Biochemist: The target is the ribosomal subunit interface protein from Bacteroidia: MEIRVQSVKFNADQKLLDFIDKKVNKLSRFFDDVIRTEVILSLLPDVDNKNVKIKVMIPGNDLVVEKNASTFEDAVVDCVAVLKDQLVRTKEKRGDVRKKMPVDELIG

The starting nanobody is: DVQLVESGGGLVQPGGSLRLSCAASGFTFSRYAMGWFRQAPGKEREFIGAINPSGRTTYYAVSEKGRFTISRDNSKNTLYLQMNSLRPEDTAVYYCAASKDGSLGPENPGEYAYWGQGTLVTVSS

Here is the predicted structure of the unmutated complex.
Amino acid sequence: MEIRVQSVKFNADQKLLDFIDKKVNKLSRFFDDVIRTEVILSLLPDVDNKNVKIKVMIPGNDLVVEKNASTFEDAVVDCVAVLKDQLVRTKEKRGDVRKKMPVDELIG
Amino acid sequence: DVQLVESGGGLVQPGGSLRLSCAASGFTFSRYAMGWFRQAPGKEREFIGAINPSGRTTYYAVSEKGRFTISRDNSKNTLYLQMNSLRPEDTAVYYCAASKDGSLGPENPGEYAYWGQGTLVTVSS
Repeated sequence: MEIRVQSVKFNADQKLLDFIDKKVNKLSRFFDDVIRTEVILSLLPDVDNKNVKIKVMIPGNDLVVEKNASTFEDAVVDCVAVLKDQLVRTKEKRGDVRKKMPVDELIG
Repeated sequence: DVQLVESGGGLVQPGGSLRLSCAASGFTFSRYAMGWFRQAPGKEREFIGAINPSGRTTYYAVSEKGRFTISRDNSKNTLYLQMNSLRPEDTAVYYCAASKDGSLGPENPGEYAYWGQGTLVTVSS
């Protein structure tokens, strides 16, 4: 699965980029046909100002989740959890037409 | 000896496309994250983006809007930069670099151990 990361007006450090690569790449296990995943990292002016927006591009649809947290790592985890659920639900809806197995505990 | 050799630079019209290559030798290319930088006359070296050792994950500077794509072919020890919708402000010498200790370095040139000599890209009508 191709992952494209972008930070807005700040430098993401090596540990954060490696964390994103590892966590976000796991989404491919829940959906076979991910075209690309885009990750945008931003700093907002508020408390818990680490903003992460993740867009998962699949055929016929884009899934987008945005979360704020006190660290980028926590926001990434929150986004991935929601996207995992959305990808599983999308596969089940398409599986009702094409008879794919649920991917909760199975490979995608 | 570690060597990085950029190629593919040249003159291109605004709106055009260009693909740069960076041939690597003298180290285990697949173990290193790679980066692209550029330097316009009279300016500091600017980070374009980086790619992790497997080629799966790319990280880009904010300045671009999907116009540039970094890729690598570890079987050919080659790094690529695809540049689309080129503008006169993209005129610069383009450098490839290998990160220190195989780590993906973000924007800081000091995180890169090995550098190419650069290839000139001129965008002009």

Structural biologist: Every structure and binding outcome here is a prediction from a modeled interface, not a measurement.

Biochemist: Numbering sequentially along each chain, the first round is T58->A in the binder's CDR2. Threonine pairs backbones with target I3 and V5, with another hydrogen bond to I3's backbone. What happens?

Structural biologist: The predicted effect is strongly positive, and this becomes the current lead. Alanine loses the extra bond but keeps the pairing, so a small side chain may fit better against this target strand.

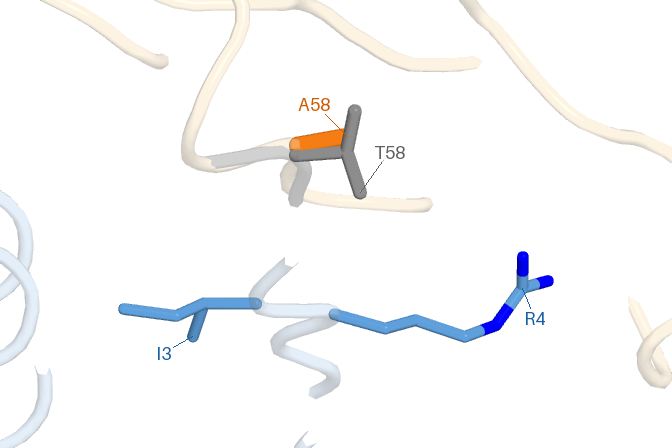
T58->A beside target I3 and R4, with the old side chain gray, the new one orange and target residues blue. Here and below, any dashes link polar atoms that lie close in one sampled model; a bond that most other predictions lack is treated as absent in the text.

Biochemist: And R56->H? This CDR2 arginine forms a salt bridge with target D21, touches I3 and N25, and pairs backbones with I3.

Structural biologist: It gives a much poorer predicted binder. Histidine retains only the backbone pairing, probably lacking the reach and charge for D21. A new hydrogen bond from binder E107 to target N11 doesn't compensate.

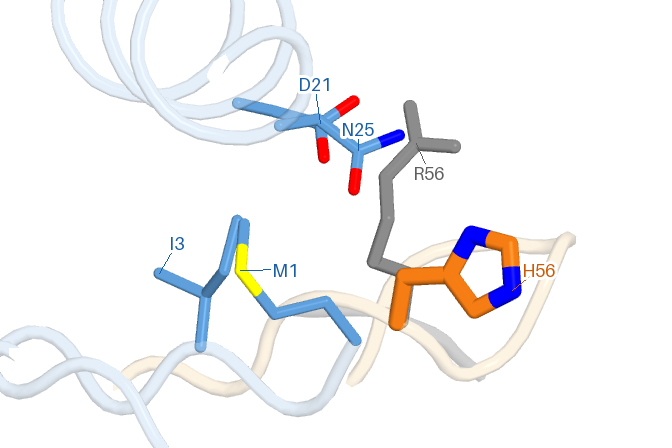
R56->H with target M1, I3, D21 and N25.

Biochemist: What about D101->H + S103->N in CDR3? The aspartate only grazes target Q14, while the serine rests against it and hydrogen-bonds to it.

Structural biologist: The pair is inferior by the score. Histidine remains peripheral, and asparagine contacts target D18 instead. Losing the Q14 bond may matter, though neither substitution is tested alone.

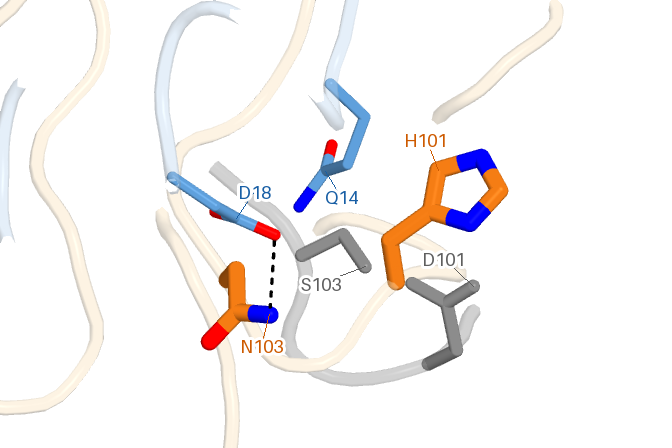
D101->H + S103->N near target Q14 and D18.

Biochemist: Next is T57->K + E107->D. The threonine lies against target I3 and D21, hydrogen-bonding to D21; the CDR3 glutamate touches target N11.

Structural biologist: This is predicted to weaken binding greatly. No reliable binding arrangement emerges, so new contacts are unknown. Lysine may be too long for threonine's space.

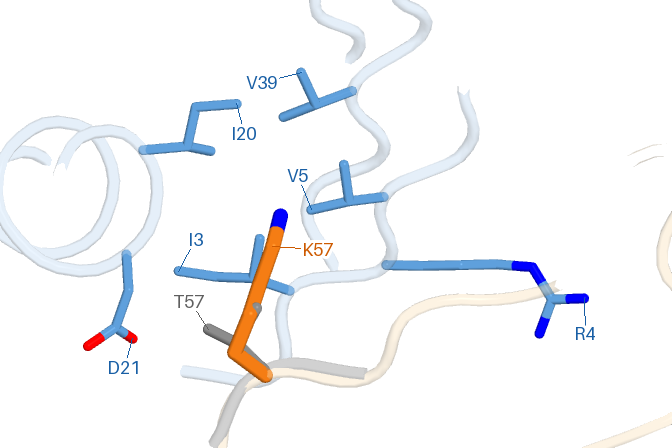
T57->K overlaid on the earlier design's pose, near target I3, V5, I20 and D21.

Biochemist: How does A58->L fare? Alanine only pairs backbones with target I3 and V5.

Structural biologist: The predicted effect is negative. Leucine keeps that pairing and adds contact with target E2 and R4, but binder N52 and F68 lose hydrogen bonds to target D21 and R4, respectively. The bulk probably disturbs its neighbors, and alanine stays.

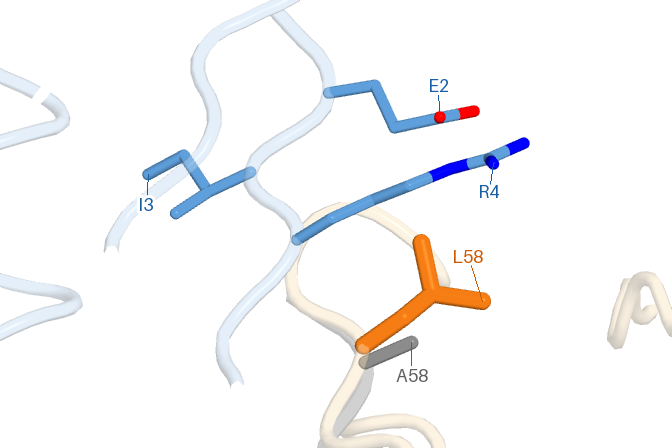
A58->L alongside target E2, I3 and R4.

Biochemist: Now N52->R + Y59->W, both in CDR2. Asparagine hydrogen-bonds to target D21. Tyrosine contacts target V5, Q6, S7, A12 and L17, hydrogen-bonding to S7 and A12's backbone.

Structural biologist: That variant is far inferior by the score. Arginine makes a salt bridge with target D18 in place of the D21 bond. Tryptophan keeps the nonpolar contacts but loses tyrosine's hydrogen bonds. Either change could be responsible.

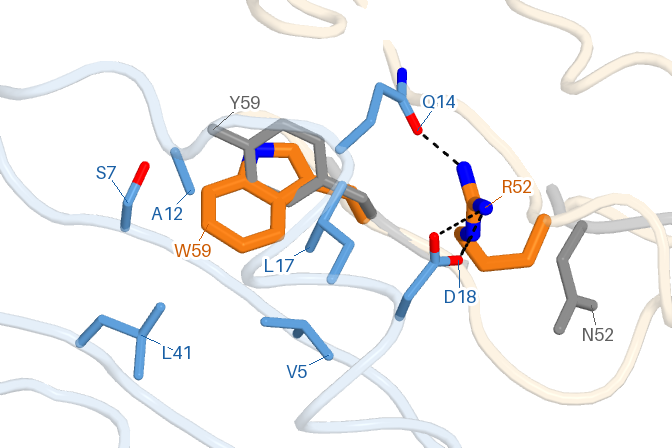
N52->R + Y59->W among target V5, S7, A12, L17 and D18.

Biochemist: What of Y59->R + P106->H, replacing that same tyrosine and a CDR3 proline that rests on target Q14?

Structural biologist: Predicted binding weakens sharply, and the nanobody cannot be placed with confidence. Losing the aromatic ring or proline's rigidity might explain it, but there are no contacts to judge by.

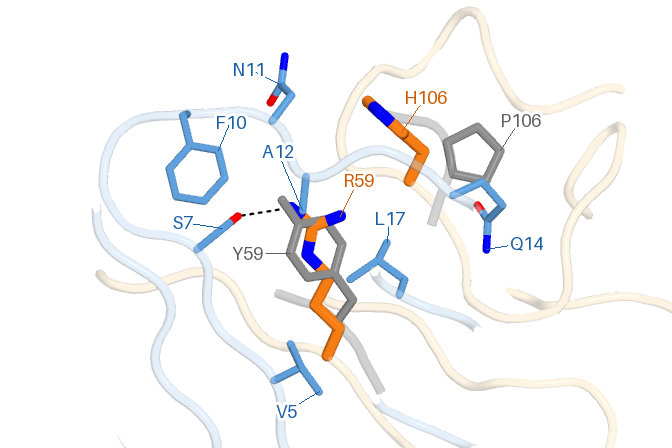
Y59->R + P106->H with target V5, S7, A12, Q14 and L17.

Biochemist: And R56->Y + E107->D? The arginine reaches target I3, D21 and N25; the glutamate meets target N11.

Structural biologist: Together they have a large negative predicted effect. Tyrosine keeps the backbone pairing and touches target M1, while aspartate adds a hydrogen bond to N11. The missing D21 salt bridge likely outweighs those gains.

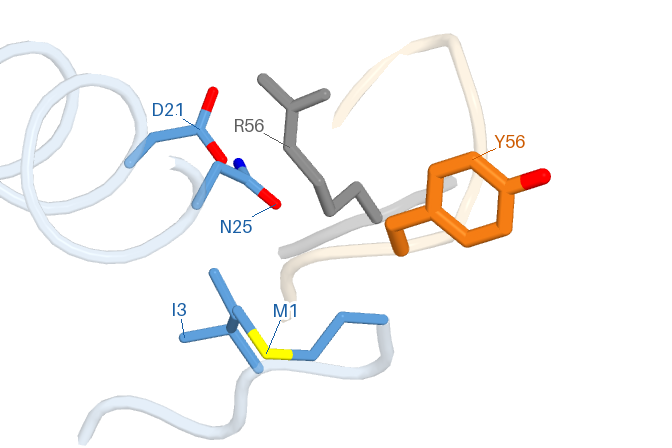
R56->Y near target M1, I3, D21 and N25.

Biochemist: Starting from those same contacts, what does R56->S + E107->M do?

Structural biologist: It makes a far poorer predicted binder. Serine keeps the backbone pairing and hydrogen-bonds to target D21, and methionine still touches target N11. A neutral bond may not replace the salt bridge here, or losing glutamate's polar group may hurt.

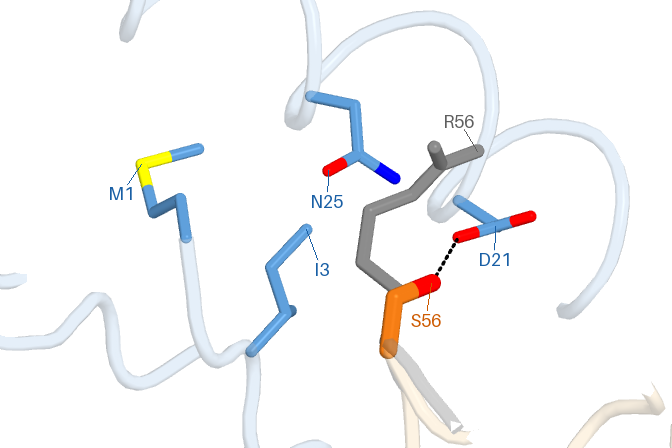
R56->S beside target M1, I3, D21 and N25.

Biochemist: Next is N52->L + K100->R. The asparagine hydrogen-bonds to target D21, while the CDR3 lysine has no consistent target contact.

Structural biologist: This is predicted to strengthen binding greatly, and both substitutions join A58 in the current lead. Leucine nestles against target L17 and D21, while arginine makes no lasting contact. Binder S54 now hydrogen-bonds to target D21 and binder P106 meets target L17, although binder R56, S103 and L104 lose some packing. Nonpolar contact with the target helix is the likelier cause, but the pair doesn't isolate it.

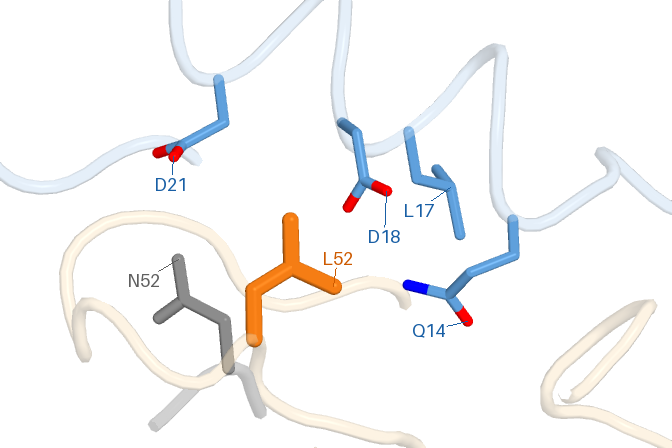
N52->L with target Q14, L17, D18 and D21.

Biochemist: How about Y59->K + E107->D? Tyrosine still spans target V5, Q6, S7, A12 and L17, and glutamate touches target N11.

Structural biologist: Predicted binding is about unchanged, so the current lead stays. Lysine contacts target V5 and L17 and hydrogen-bonds to S7 and N11. Aspartate stays against N11, and CDR3 gains backbone bonds to target N11 and Q14. Lysine's carbon chain and polar tip may partly imitate tyrosine, with CDR3 making up the rest.

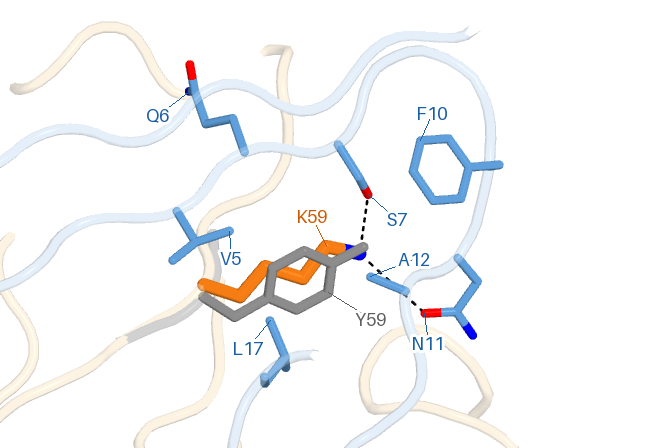
Y59->K among target V5, S7, N11 and L17.

Biochemist: And L52->G, where leucine lies against target L17 and D21?

Structural biologist: By the score, it is far inferior. Glycine makes no stable contact, and binder S54 loses its bond to target D21. This suggests leucine both covers the helix and helps position its neighbor, though glycine's flexibility may also contribute.

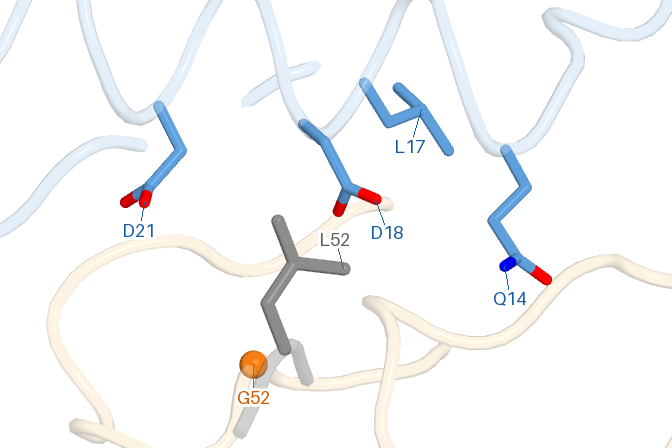
L52->G near target Q14, L17, D18 and D21.

Biochemist: What about L104->I in CDR3? This leucine shares a backbone hydrogen bond with target Q14.

Structural biologist: The predicted effect is roughly neutral, and leucine is retained. Isoleucine makes the same bond, which presumably depends little on side-chain branching.

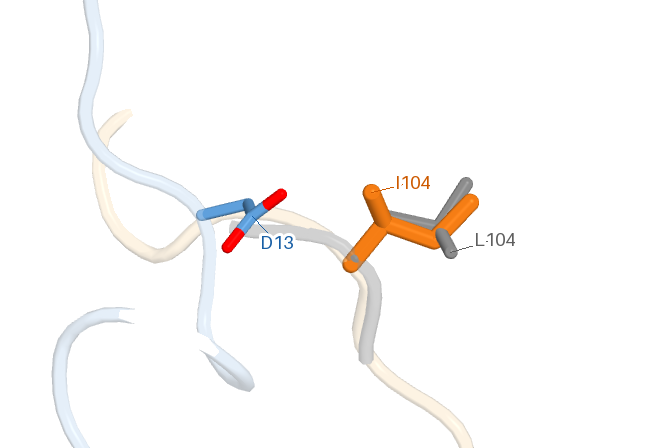
L104->I beside target D13.

Biochemist: Now E107->L, replacing the glutamate against target N11.

Structural biologist: That yields a poorer predicted binder. Leucine still touches N11, but binder S54 and P106 lose their contacts with target D21 and L17, respectively. A polar residue may suit this target loop better, though the local contact doesn't explain those distant losses.

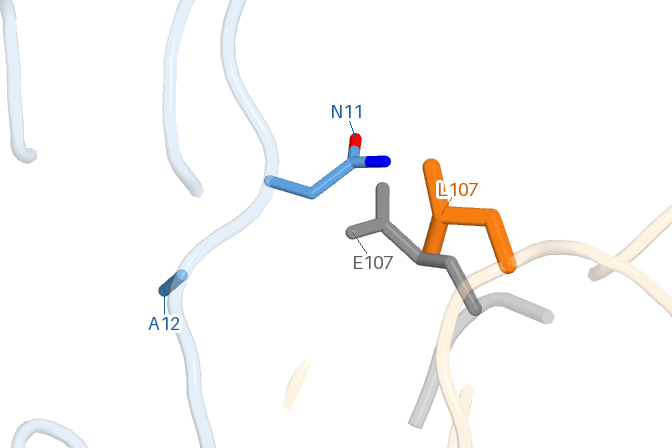
E107->L with target N11 and A12.

Biochemist: How does T57->R fare? Threonine sits against target I3 and D21 and hydrogen-bonds to the latter.

Structural biologist: It is predicted to weaken binding severely, leaving no trustworthy model of the complex. Despite the nearby aspartate, a long, positive side chain probably cannot fit between the target's strand and helix, consistent with the earlier lysine here.

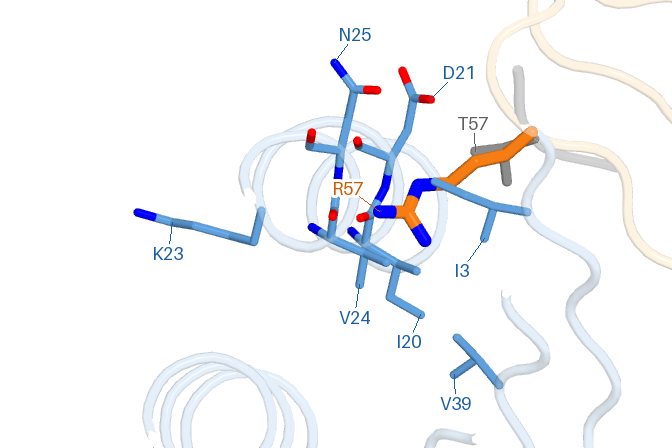
T57->R overlaid on the earlier design's pose, near target I3, I20, D21 and V24.

Biochemist: And S54->G + R56->S? Both CDR2 residues engage target D21, serine by hydrogen bond and arginine by salt bridge. Arginine also touches target N25 and pairs backbones with I3.

Structural biologist: The variant is about level by the score and isn't carried forward. Both D21 interactions disappear, while the new serine keeps the I3 pairing and bonds to target M1's backbone. The salt bridge thus seems dispensable in this setting, though the contacts don't fully explain why.

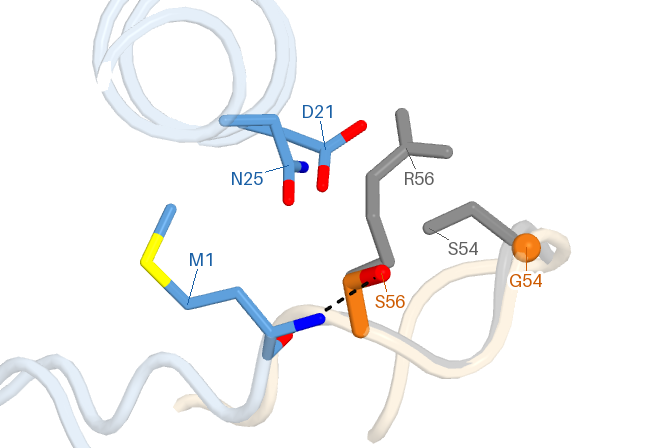
S54->G + R56->S near target M1, D21 and N25.

Biochemist: What about R56->S + E107->L? The arginine contacts target I3, D21 and N25, and the glutamate target N11.

Structural biologist: The predicted effect is strongly negative. Serine bonds to target M1, I3 and N25, and leucine touches N11, but the nanobody shifts. Binder L52 and P106 leave target L17, and binder S54 releases target D21. Since E107->L is unfavorable alone, it probably accounts for part of the decline.

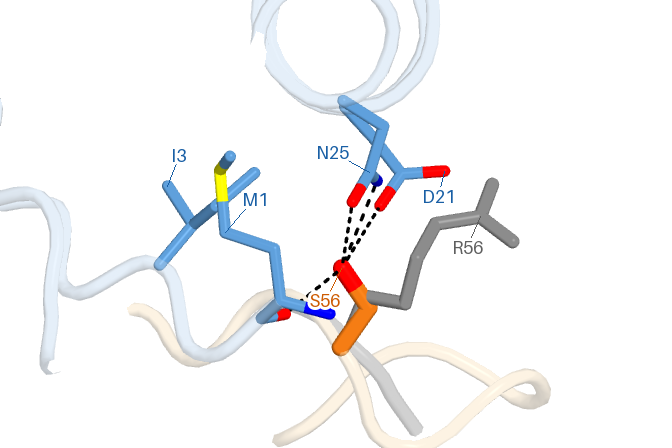
R56->S alongside target M1, I3, D21 and N25.

Biochemist: Which design is best overall?

Structural biologist: The one carrying N52->L + T58->A + K100->R, a far better predicted binder than the start, with a confidently modeled interface: DVQLVESGGGLVQPGGSLRLSCAASGFTFSRYAMGWFRQAPGKEREFIGAILPSGRTAYYAVSEKGRFTISRDNSKNTLYLQMNSLRPEDTAVYYCAASRDGSLGPENPGEYAYWGQGTLVTVSS

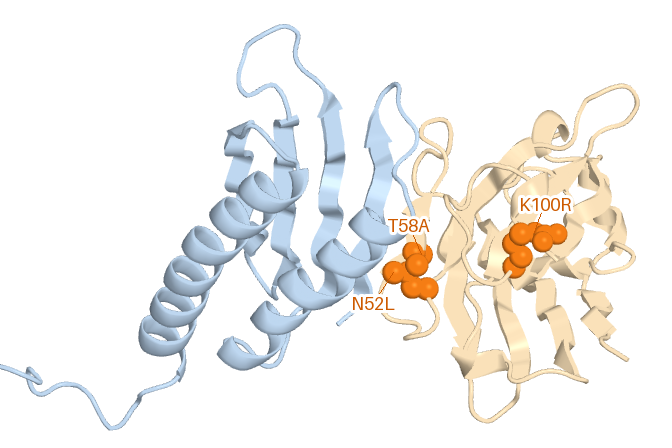
The final complex, with the target pale blue, the binder pale orange and the side chains of N52->L + T58->A + K100->R as orange spheres.

Biochemist: So what does this target want from a binder?

Structural biologist: The predictions favor backbone pairing of binder positions 56, 58 and 60 with target I3 and V5, supported by framework hydrogen bonds to target R4 and Q6. Along this stretch of the binder, they favor compact threonine at 57 and alanine at 58. Position 59 seems to need a nonpolar body for target V5 and L17 plus a polar tip for S7, as tyrosine provides, or lysine alongside E107->D.

Facing the target helix, the models favor leucine at binder 52, over target L17 and D21. Arginine is the safest choice at binder 56, although serine holds level when paired with S54->G. In CDR3, position 104 accepts leucine or isoleucine, and 107 appears to prefer an acidic side chain beside target N11.

The predictions argue against long, positive residues at binder 57, bulk at 58, glycine at 52 and leucine at 107. They also suggest that an added contact is worth little if it unsettles the ones around it.